Researcher: The target is small ribosomal subunit protein uS15: MIDKQQVISDNAAGANDTGSTAVQVALLTARINNLAGHLQTNKKDKAGQRGLQLMNGQRRRLLKYLERTDYDAYIALTDKLGIRRGQRIVR

The starting antibody Fv is: VH: EVQLVESGGGLVQPGRSLRLSCTASGFDLSLYSMSWVRQAPGKGLEWVAEITSILDDYHTEYAESVKGRFTISRDDSKSIVYLQMNSLRTEDTALYYCTRIVNGLVPGSPYFYFAMDVWGKGTTVTVSS VL: DIQMTQSPSSVSASVGDRVTITCRASQSYRNNLNWYQQKPGKAPKLLIYAAKYLESGVPSRFSGSGSGTDFTLTISSLQPEDFASYFCQQLYGGIWTFGGGTKVEME

The predicted pose of the binder on its target:
């Protein structure tokens, strides 16, 4: 079960930061974890498997955006949510 | 009864290839990141490669010393993790461990930790003329 | 590039001694540093995660401390089974790095 308000509160930069990149990543991560748990006991759910792949793609795009635009926030968020990072690409 | 068993080690000549296997039992491999760590005779521990689970989109990472030569992969339906080692060198000689990576919430903190909580017994790779 | 400097490289000690091992990371990472024990001929075993939390089944004579870049493993009263090698480890930027190890030997 996902407590959407708790996720927003924990990850928002301020009171009106409900749609920010960080909040969207946090919500996707909660949904990904929940769906993965479901699929462990429902291995024939092909629609669920496709949904998981789509959410992973969405999260990856948002994380690449955050890494490019606010590296410190990217590090803090991925550490907080338990998301694995690759090596930093320095230009 | 969580267990990791490595196999596929042996004696090979430089420039040859070898594939290691890690068979997991007692847990659902599909939800865990896995890695290989090696230890040369009389030396310390060196991380080699990692492959994440579907939770993190099956990302792979490699130590610089093996990048381009080694490939980590997994077959969750068989509960097996592989390490394909190409273009082997004498400095690749080591005992190779398969490891399971656990994560969790740090007590009293909003942050996650990561650690290698389960290790196999290792399989020996010797690269020698 | 993360470097993990572990000291001392070896220590000779007797049963009952207090042993302290230090690990210095070249970069800070939210105190998420792990300690492993490796007995001769055996695979490493996780002792401490997140700088200070004991893995299940690890005796309370082991403790971890530190923050930022400086971390310490302490064995408050060395037991015969504690003669082993110890390694610190950190995950940073997708790369796992081990310290060079500390061998605790019987005096």
């Amino acid at each position: 079960m996902i407590d959407k308000q708790q996720v927003i509160s924990d990850n928002a930069a301020g009171a009106n930061d409900t749609g920010s990149t960080a909040v969207q990543v946090a919500l996707l991560t909660a949904r990904i974890n929940n769906l993965a748990g479901h699929l462990q006991t429902n291995k024939k759910d092909k629609a669920g498997q496709r949904g998981l792949q789509l959410m992973n793609g969405q999260r990856r795009r948002l994380l690449k955006y955050l890494e490019r635009t606010d590296y410190d926030a990217y590090i803090a968020l991925t550490d907080k949510l338990g998301i694995r990072r690759g090596q930093r690409i320095v230009r | 009864e969580v267990q990791l068993v490595e196999s596929g080690g042996g004696l090979v000549q430089p420039g040859r290839s070898l594939r290691l296997s890690c068979t997991a039992s007692g847990f659902d491999l599909s939800l865990y990141s896995m890695s290989w760590v090696r230890q040369a005779p009389g030396k310390g521990l060196e991380w080699v490669a990692e492959i994440t689970s579907i939770l993190d989109d099956y990302h792979t990472e490699y130590a610089e010393s093996v990048k381009g030569r080694f490939t980590i992969s997994r077959d969750d339906s068989k509960s097996i993790v592989y390490l394909q080692m190409n273009s082997l060198r004498t400095e690749d000689t080591a005992l190779y461990y398969c490891t399971r990576i656990v994560n969790g919430l740090v007590p009293g903190s909003p942050y996650f930790y990561f650690a290698m909580d389960v290790w196999g017994k290792g399989t020996t790779v010797t690269v020698s003329s | 590039d993360i470097q993990m400097t572990q000291s001392p490289s070896s220590v000779s000690a007797s049963v009952g001694d207090r042993v302290t091992i230090t690990c210095r990371a070249s970069q800070s990472y939210r105190n998420n540093l792990n300690w492993y024990q490796q007995k001769p001929g055996k695979a490493p075993k996780l002792l401490i995660y997140a700088a200070k939390y004991l893995e299940s089944g690890v005796p309370s004579r082991f403790s971890g401390s530190g923050s930022g870049t400086d971390f310490t493993l302490t064995i408050s009263s060395l037991q015969p089974e504690d003669f082993a090698s110890y390694f610190c480890q950190q995950l940073y930027g997708g790369i796992w790095t081990f310290g060079g190890g500390t061998k605790v030997e019987m005096e």

Modeller: All structures and binding changes here are computed predictions, not measurements.

Researcher: With each chain numbered sequentially, the first trial swaps VH Phe114 to Glu in CDR-H3. What happens?

Modeller: It is predicted to impair binding. An aromatic ring gives way to a negative charge, but neither version has a reliable pose, so contacts cannot explain the result.

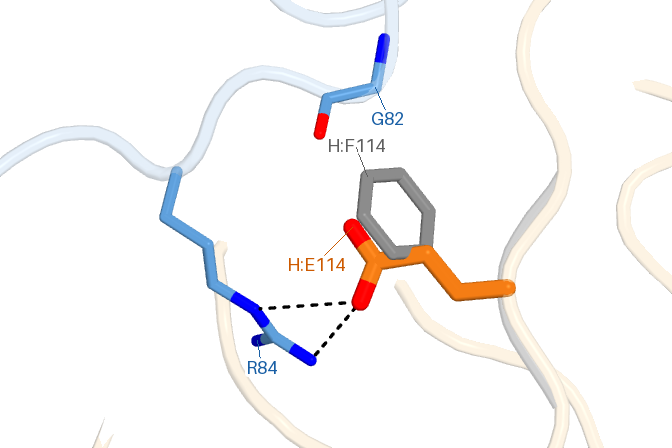
VH Phe114 to Glu near target Gly82 and Arg84, with the old binder overlaid on the new pose, the old side chain gray, the new one orange and target residues blue. Only one of the repeated predictions is pictured each time, with dashes for its possible hydrogen bonds; a bond that most other predictions lack is treated as absent in the text.

Researcher: What about VH Phe112 to Asp in CDR-H3, with VL Ile95 to Leu in CDR-L3?

Modeller: The pair is expected to reduce affinity. Trading a ring for an acid is the bigger chemical change, but the pose stays uncertain and neither swap can be singled out.

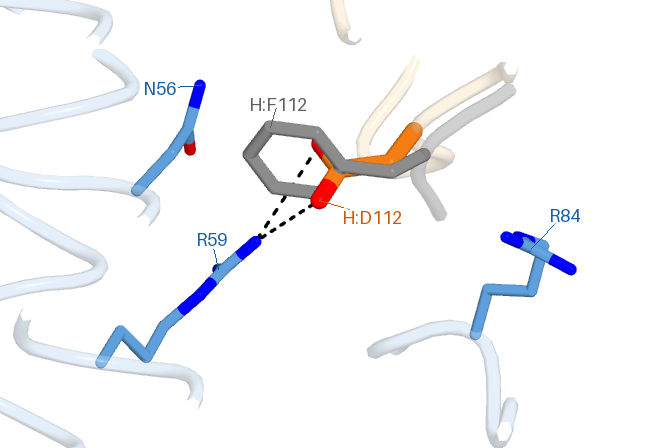
VH Phe112 to Asp, overlaid on the new pose, with target Asn56, Arg59 and Arg84.

Researcher: And VH Ile54 to Asn in CDR-H2?

Modeller: The predicted effect is negative. A hydrophobic side chain becomes polar, with no dependable pose to show why that matters. The starting design remains the parent sequence.

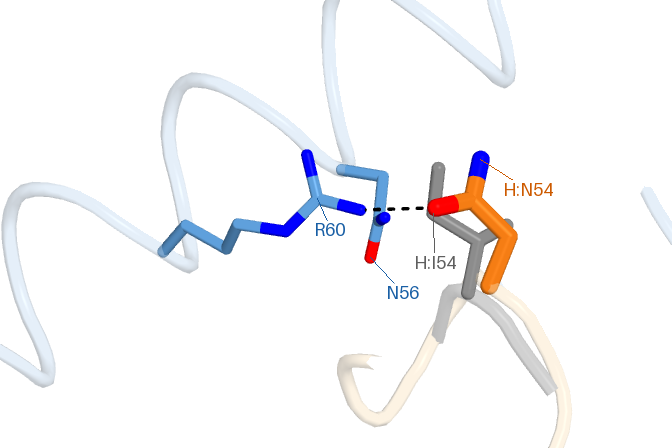
VH Ile54 to Asn, overlaid on the new pose, with target Asn56 and Arg60.

Researcher: How does VH Asp28 to Ile in CDR-H1 fare?

Modeller: It is predicted to improve binding. The complex now has a credible pose, with Ile28 against target Leu39 and Lys43. A leucine and the hydrocarbon stretch of a lysine plausibly suit a nonpolar neighbour better than a short acid. This becomes the parent sequence.

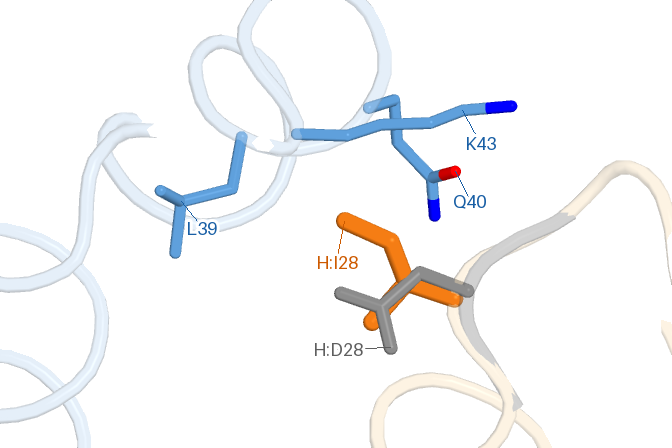
VH Asp28 to Ile, overlaid on the new pose, with target Leu39, Gln40 and Lys43.

Researcher: What comes of VH Ile28 to Thr, with VL Gly94 to Ser in CDR-L3?

Modeller: Predicted binding is about the same. Thr28 gives up the packing on target Leu39 and Lys43 but makes a backbone hydrogen bond to Gln40, while VH Tyr111 meets target Asp79. These gains may offset the loss. VL position 94 only grazes target Arg84 either way. Neither swap is kept.

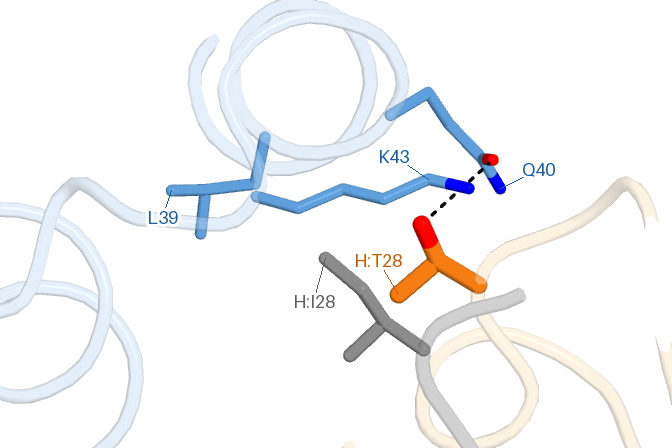
VH Ile28 to Thr beside target Leu39, Gln40 and Lys43.

Researcher: And VH Ile28 to Arg, with VL Leu91 to Ile in CDR-L3?

Modeller: Together they are predicted to weaken binding. The pose becomes unreliable, where the parent sequence has Ile28 packed and Leu91 brushing target Arg84. Arginine may sit poorly beside the positive target Lys43, though the VL swap could also be responsible.

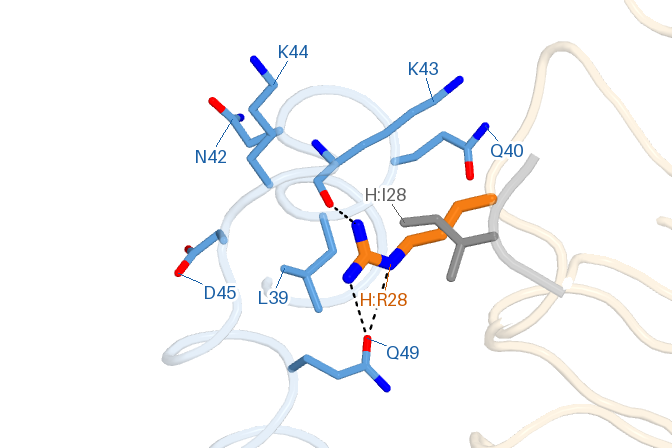
VH Ile28 to Arg among target residues including Leu39, Gln40 and Lys43.

Researcher: What about VH Gly26 to Ile in CDR-H1, with VH Asp57 to Ser in CDR-H2?

Modeller: The predicted effect is neutral. Gly26 has no stable contact, whereas Ile26 makes a backbone hydrogen bond to target Lys43. Ser57 loses the salt bridge to target Arg60 and scarcely reaches it, while VL Tyr29 gains a hydrogen bond to target Asp79. The changes may cancel, and the parent sequence stands.

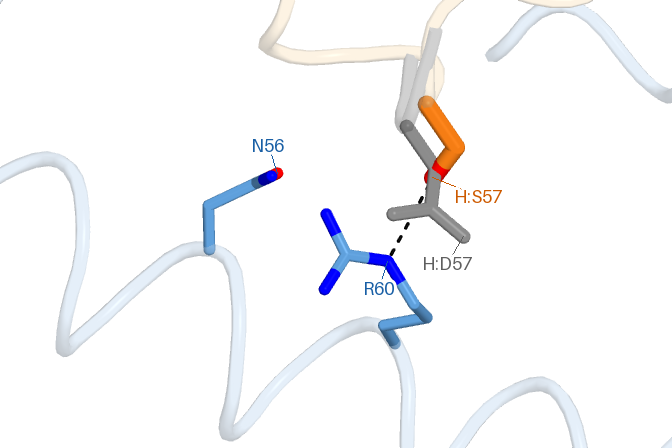
VH Asp57 to Ser near target Asn56 and Arg60.

Researcher: Suppose VH Ile28 to Leu comes with VH Asp56 to Glu in CDR-H2?

Modeller: That is expected to reduce affinity. Leu28 keeps target Leu39 but loses Lys43. Glu56 still lies against target Arg84 but lacks the hydrogen bond to its backbone, and VH His59 leaves target Arg85. New contacts, from VH Asp57 to target Asn56 and VH Tyr111 to target Asp79, apparently fail to compensate. Both swaps preserve chemical character, so shape or reach probably matters at one or both sites.

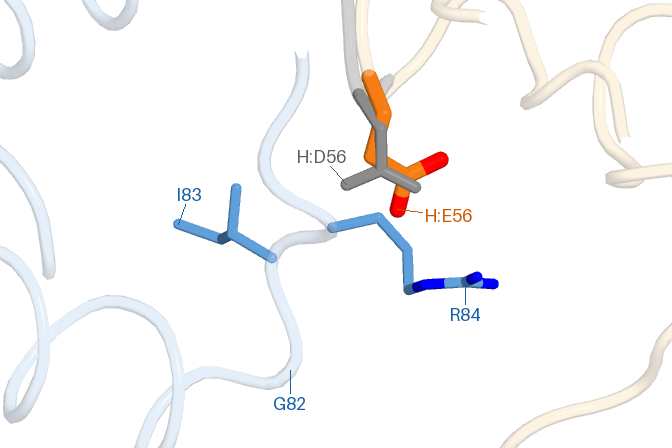
VH Asp56 to Glu beside target Gly82, Ile83 and Arg84.

Researcher: What does VH Tyr111 to Trp in CDR-H3 do?

Modeller: Expected affinity hardly changes. The tyrosine has no consistent contact, while the larger ring rests on target Lys80, and VH Phe114 picks up target Gly82. The contacts do not explain why this brings no benefit. Tyr111 stays.

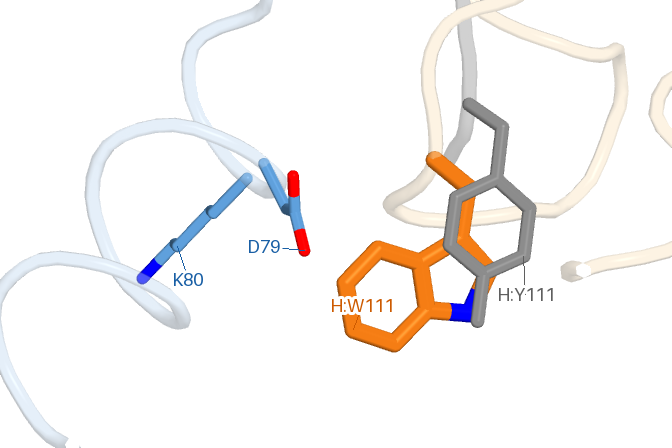
VH Tyr111 to Trp near target Asp79 and Lys80.

Researcher: How about VH Ile28 to Thr, this time with VL Leu91 to Asp?

Modeller: This trial is predicted to impair binding. No trustworthy pose remains to show the former contacts with target Leu39, Lys43 and Arg84. Since Thr28 is tolerated alongside VL Ser94, suspicion falls on Asp91, although it is not tested alone. A nearby arginine does not guarantee that an acid fits.

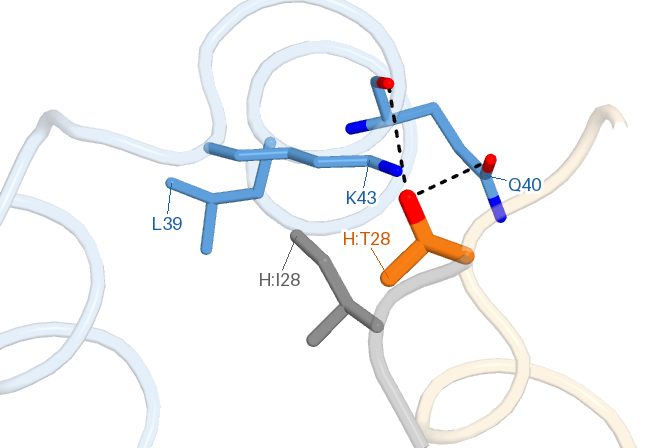
VH Ile28 to Thr with target Leu39, Gln40 and Lys43.

Researcher: And VH Gly26 to Glu by itself?

Modeller: Binding is predicted to stay much the same. Like isoleucine here, glutamate adds a backbone hydrogen bond to target Lys43, but its charge finds no salt bridge. The parent sequence keeps glycine.

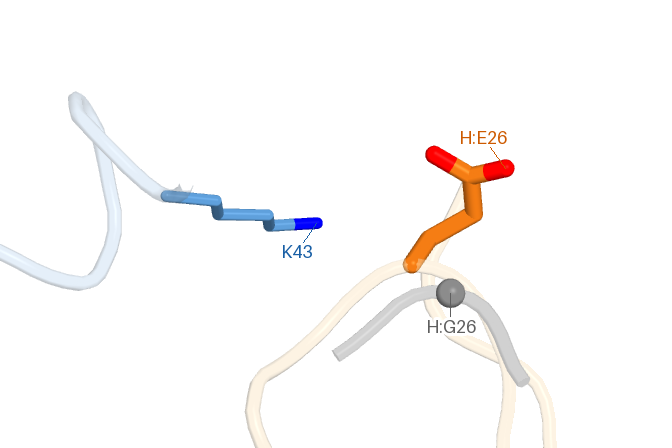
VH Gly26 to Glu beside target Lys43.

Researcher: What happens with VH Pro110 to Glu and VH Phe112 to Tyr, both in CDR-H3?

Modeller: They are predicted to strengthen binding. Where proline only skims target Lys80, Glu110 packs against it and forms a salt bridge, despite the like charge of target Asp10 nearby. Tyr112 retains the ring's packing on target Leu81 and Gly82 and adds a hydrogen bond to Asn33, presumably through its hydroxyl.

Elsewhere, VH Tyr111 meets target Lys80 and VH Phe114 meets target Gly82. Target Gln40 gains a backbone hydrogen bond with VH Ile28 but loses its contacts with VH Leu31 and Tyr32. The credit cannot be divided, and both swaps enter the parent sequence.

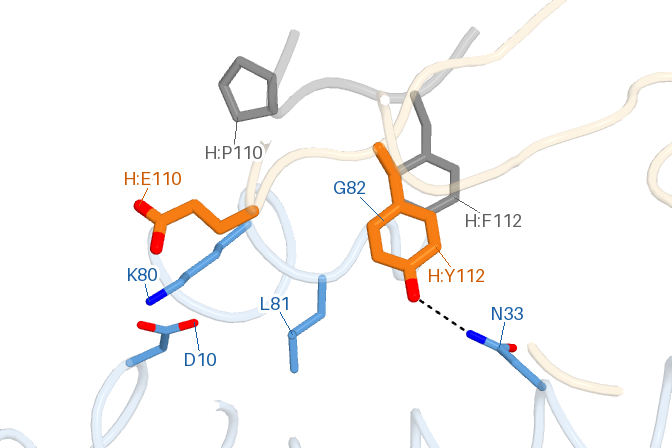
VH Pro110 to Glu and Phe112 to Tyr with target Asp10, Asn33, Lys80, Leu81 and Gly82.

Researcher: In CDR-H2, what about VH Ile54 to Phe with VH Asp57 to Glu?

Modeller: The pair is expected to enhance affinity. Position 54 exchanges a backbone hydrogen bond to target Asn56 for packing along the helix at Leu52, Gln53 and Asn56. Glu57 keeps the salt bridge to target Arg60 and adds a hydrogen bond to Asn56. The broad ring, the longer acid or both may help, and both carry forward.

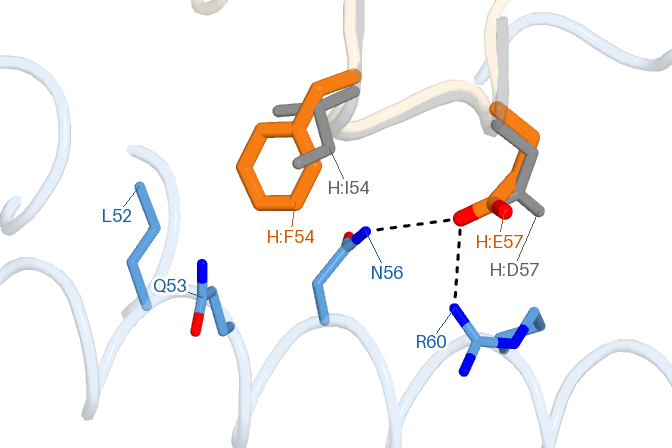
VH Ile54 to Phe and Asp57 to Glu with target Leu52, Gln53, Asn56 and Arg60.

Researcher: And VH Ile28 to Ser with VH Glu57 to Asp?

Modeller: Here the predicted effect is negative. The small serine keeps the backbone hydrogen bond to target Gln40 but loses the packing on Leu39, Gln40 and Lys43. Asp57 holds target Arg60 but drops the bond to Asn56. Either loss may outweigh the gains, from VH Leu31 to target Gln40 and VL Tyr29 to target Asp79. Neither swap is kept.

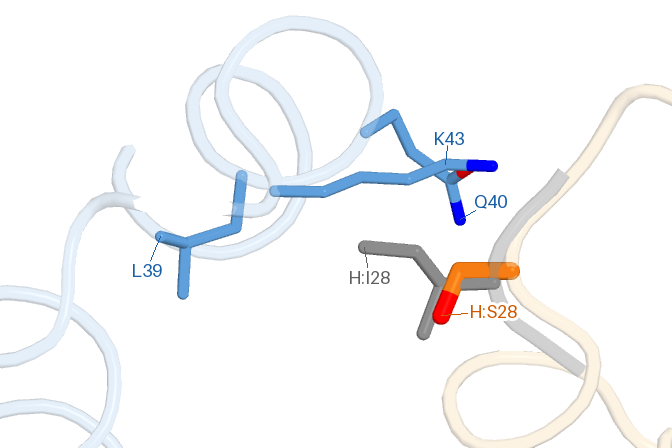
VH Ile28 to Ser beside target Leu39, Gln40 and Lys43.

Researcher: How does VH Phe114 to His fare?

Modeller: It is predicted to improve binding. Histidine preserves the packing on target Gly82 and Arg84 and adds a hydrogen bond to the Gly82 backbone. Given glutamate's poorer result in the starting design, the site seems to favor a ring that can hydrogen bond over polarity alone. His114 is kept.

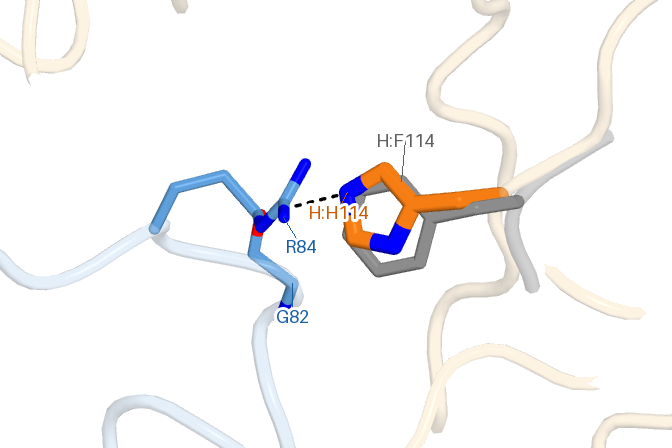
VH Phe114 to His beside target Gly82 and Arg84.

Researcher: Which design is best overall?

Modeller: It combines VH Asp28 to Ile, Ile54 to Phe, Asp57 to Glu, Pro110 to Glu, Phe112 to Tyr and Phe114 to His, with VL unchanged. Its interface is confidently modelled, and it is predicted to bind far better than the start.

Its sequence is: VH: EVQLVESGGGLVQPGRSLRLSCTASGFILSLYSMSWVRQAPGKGLEWVAEITSFLDEYHTEYAESVKGRFTISRDDSKSIVYLQMNSLRTEDTALYYCTRIVNGLVPGSEYYYHAMDVWGKGTTVTVSS VL: DIQMTQSPSSVSASVGDRVTITCRASQSYRNNLNWYQQKPGKAPKLLIYAAKYLESGVPSRFSGSGSGTDFTLTISSLQPEDFASYFCQQLYGGIWTFGGGTKVEME

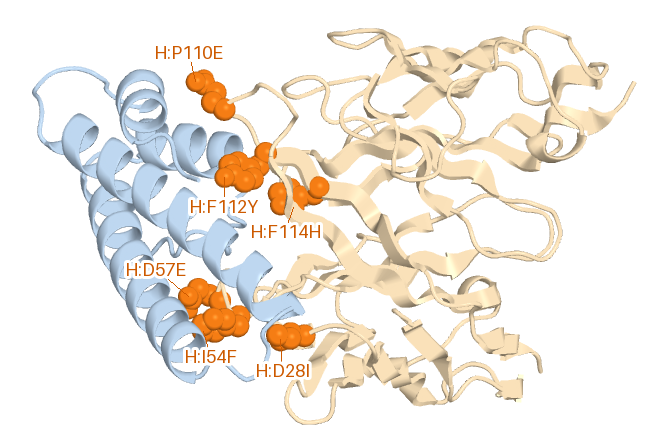
The final complex, with the target pale blue, the binder pale orange and side chains that differ from the start as orange spheres.

Researcher: So what does this target want from a binder?

Modeller: The predictions favor hydrophobic side chains against its helices: VH Ile28 at target Leu39, and VH Phe54 and Leu55 around target Leu52. They favor acids at VH 50, 57 and 110, facing target Arg84, Arg60 and Lys80 respectively. Near target Gly82, they favor rings that also hydrogen bond, VH Tyr112 and His114, while VH Asp56 and His59 hold the backbone further along that target loop. Only Ile28 and His114 show gains as single swaps; the rest draws on paired swaps or modelled contacts.

The predictions argue against Asn at VH 54 and Glu at VH 114. Less certainly, because the swaps come in pairs, they also disfavor Arg, Leu or Ser at VH 28, Glu at VH 56, Asp at VH 112, and Ile or Asp in place of VL Leu91.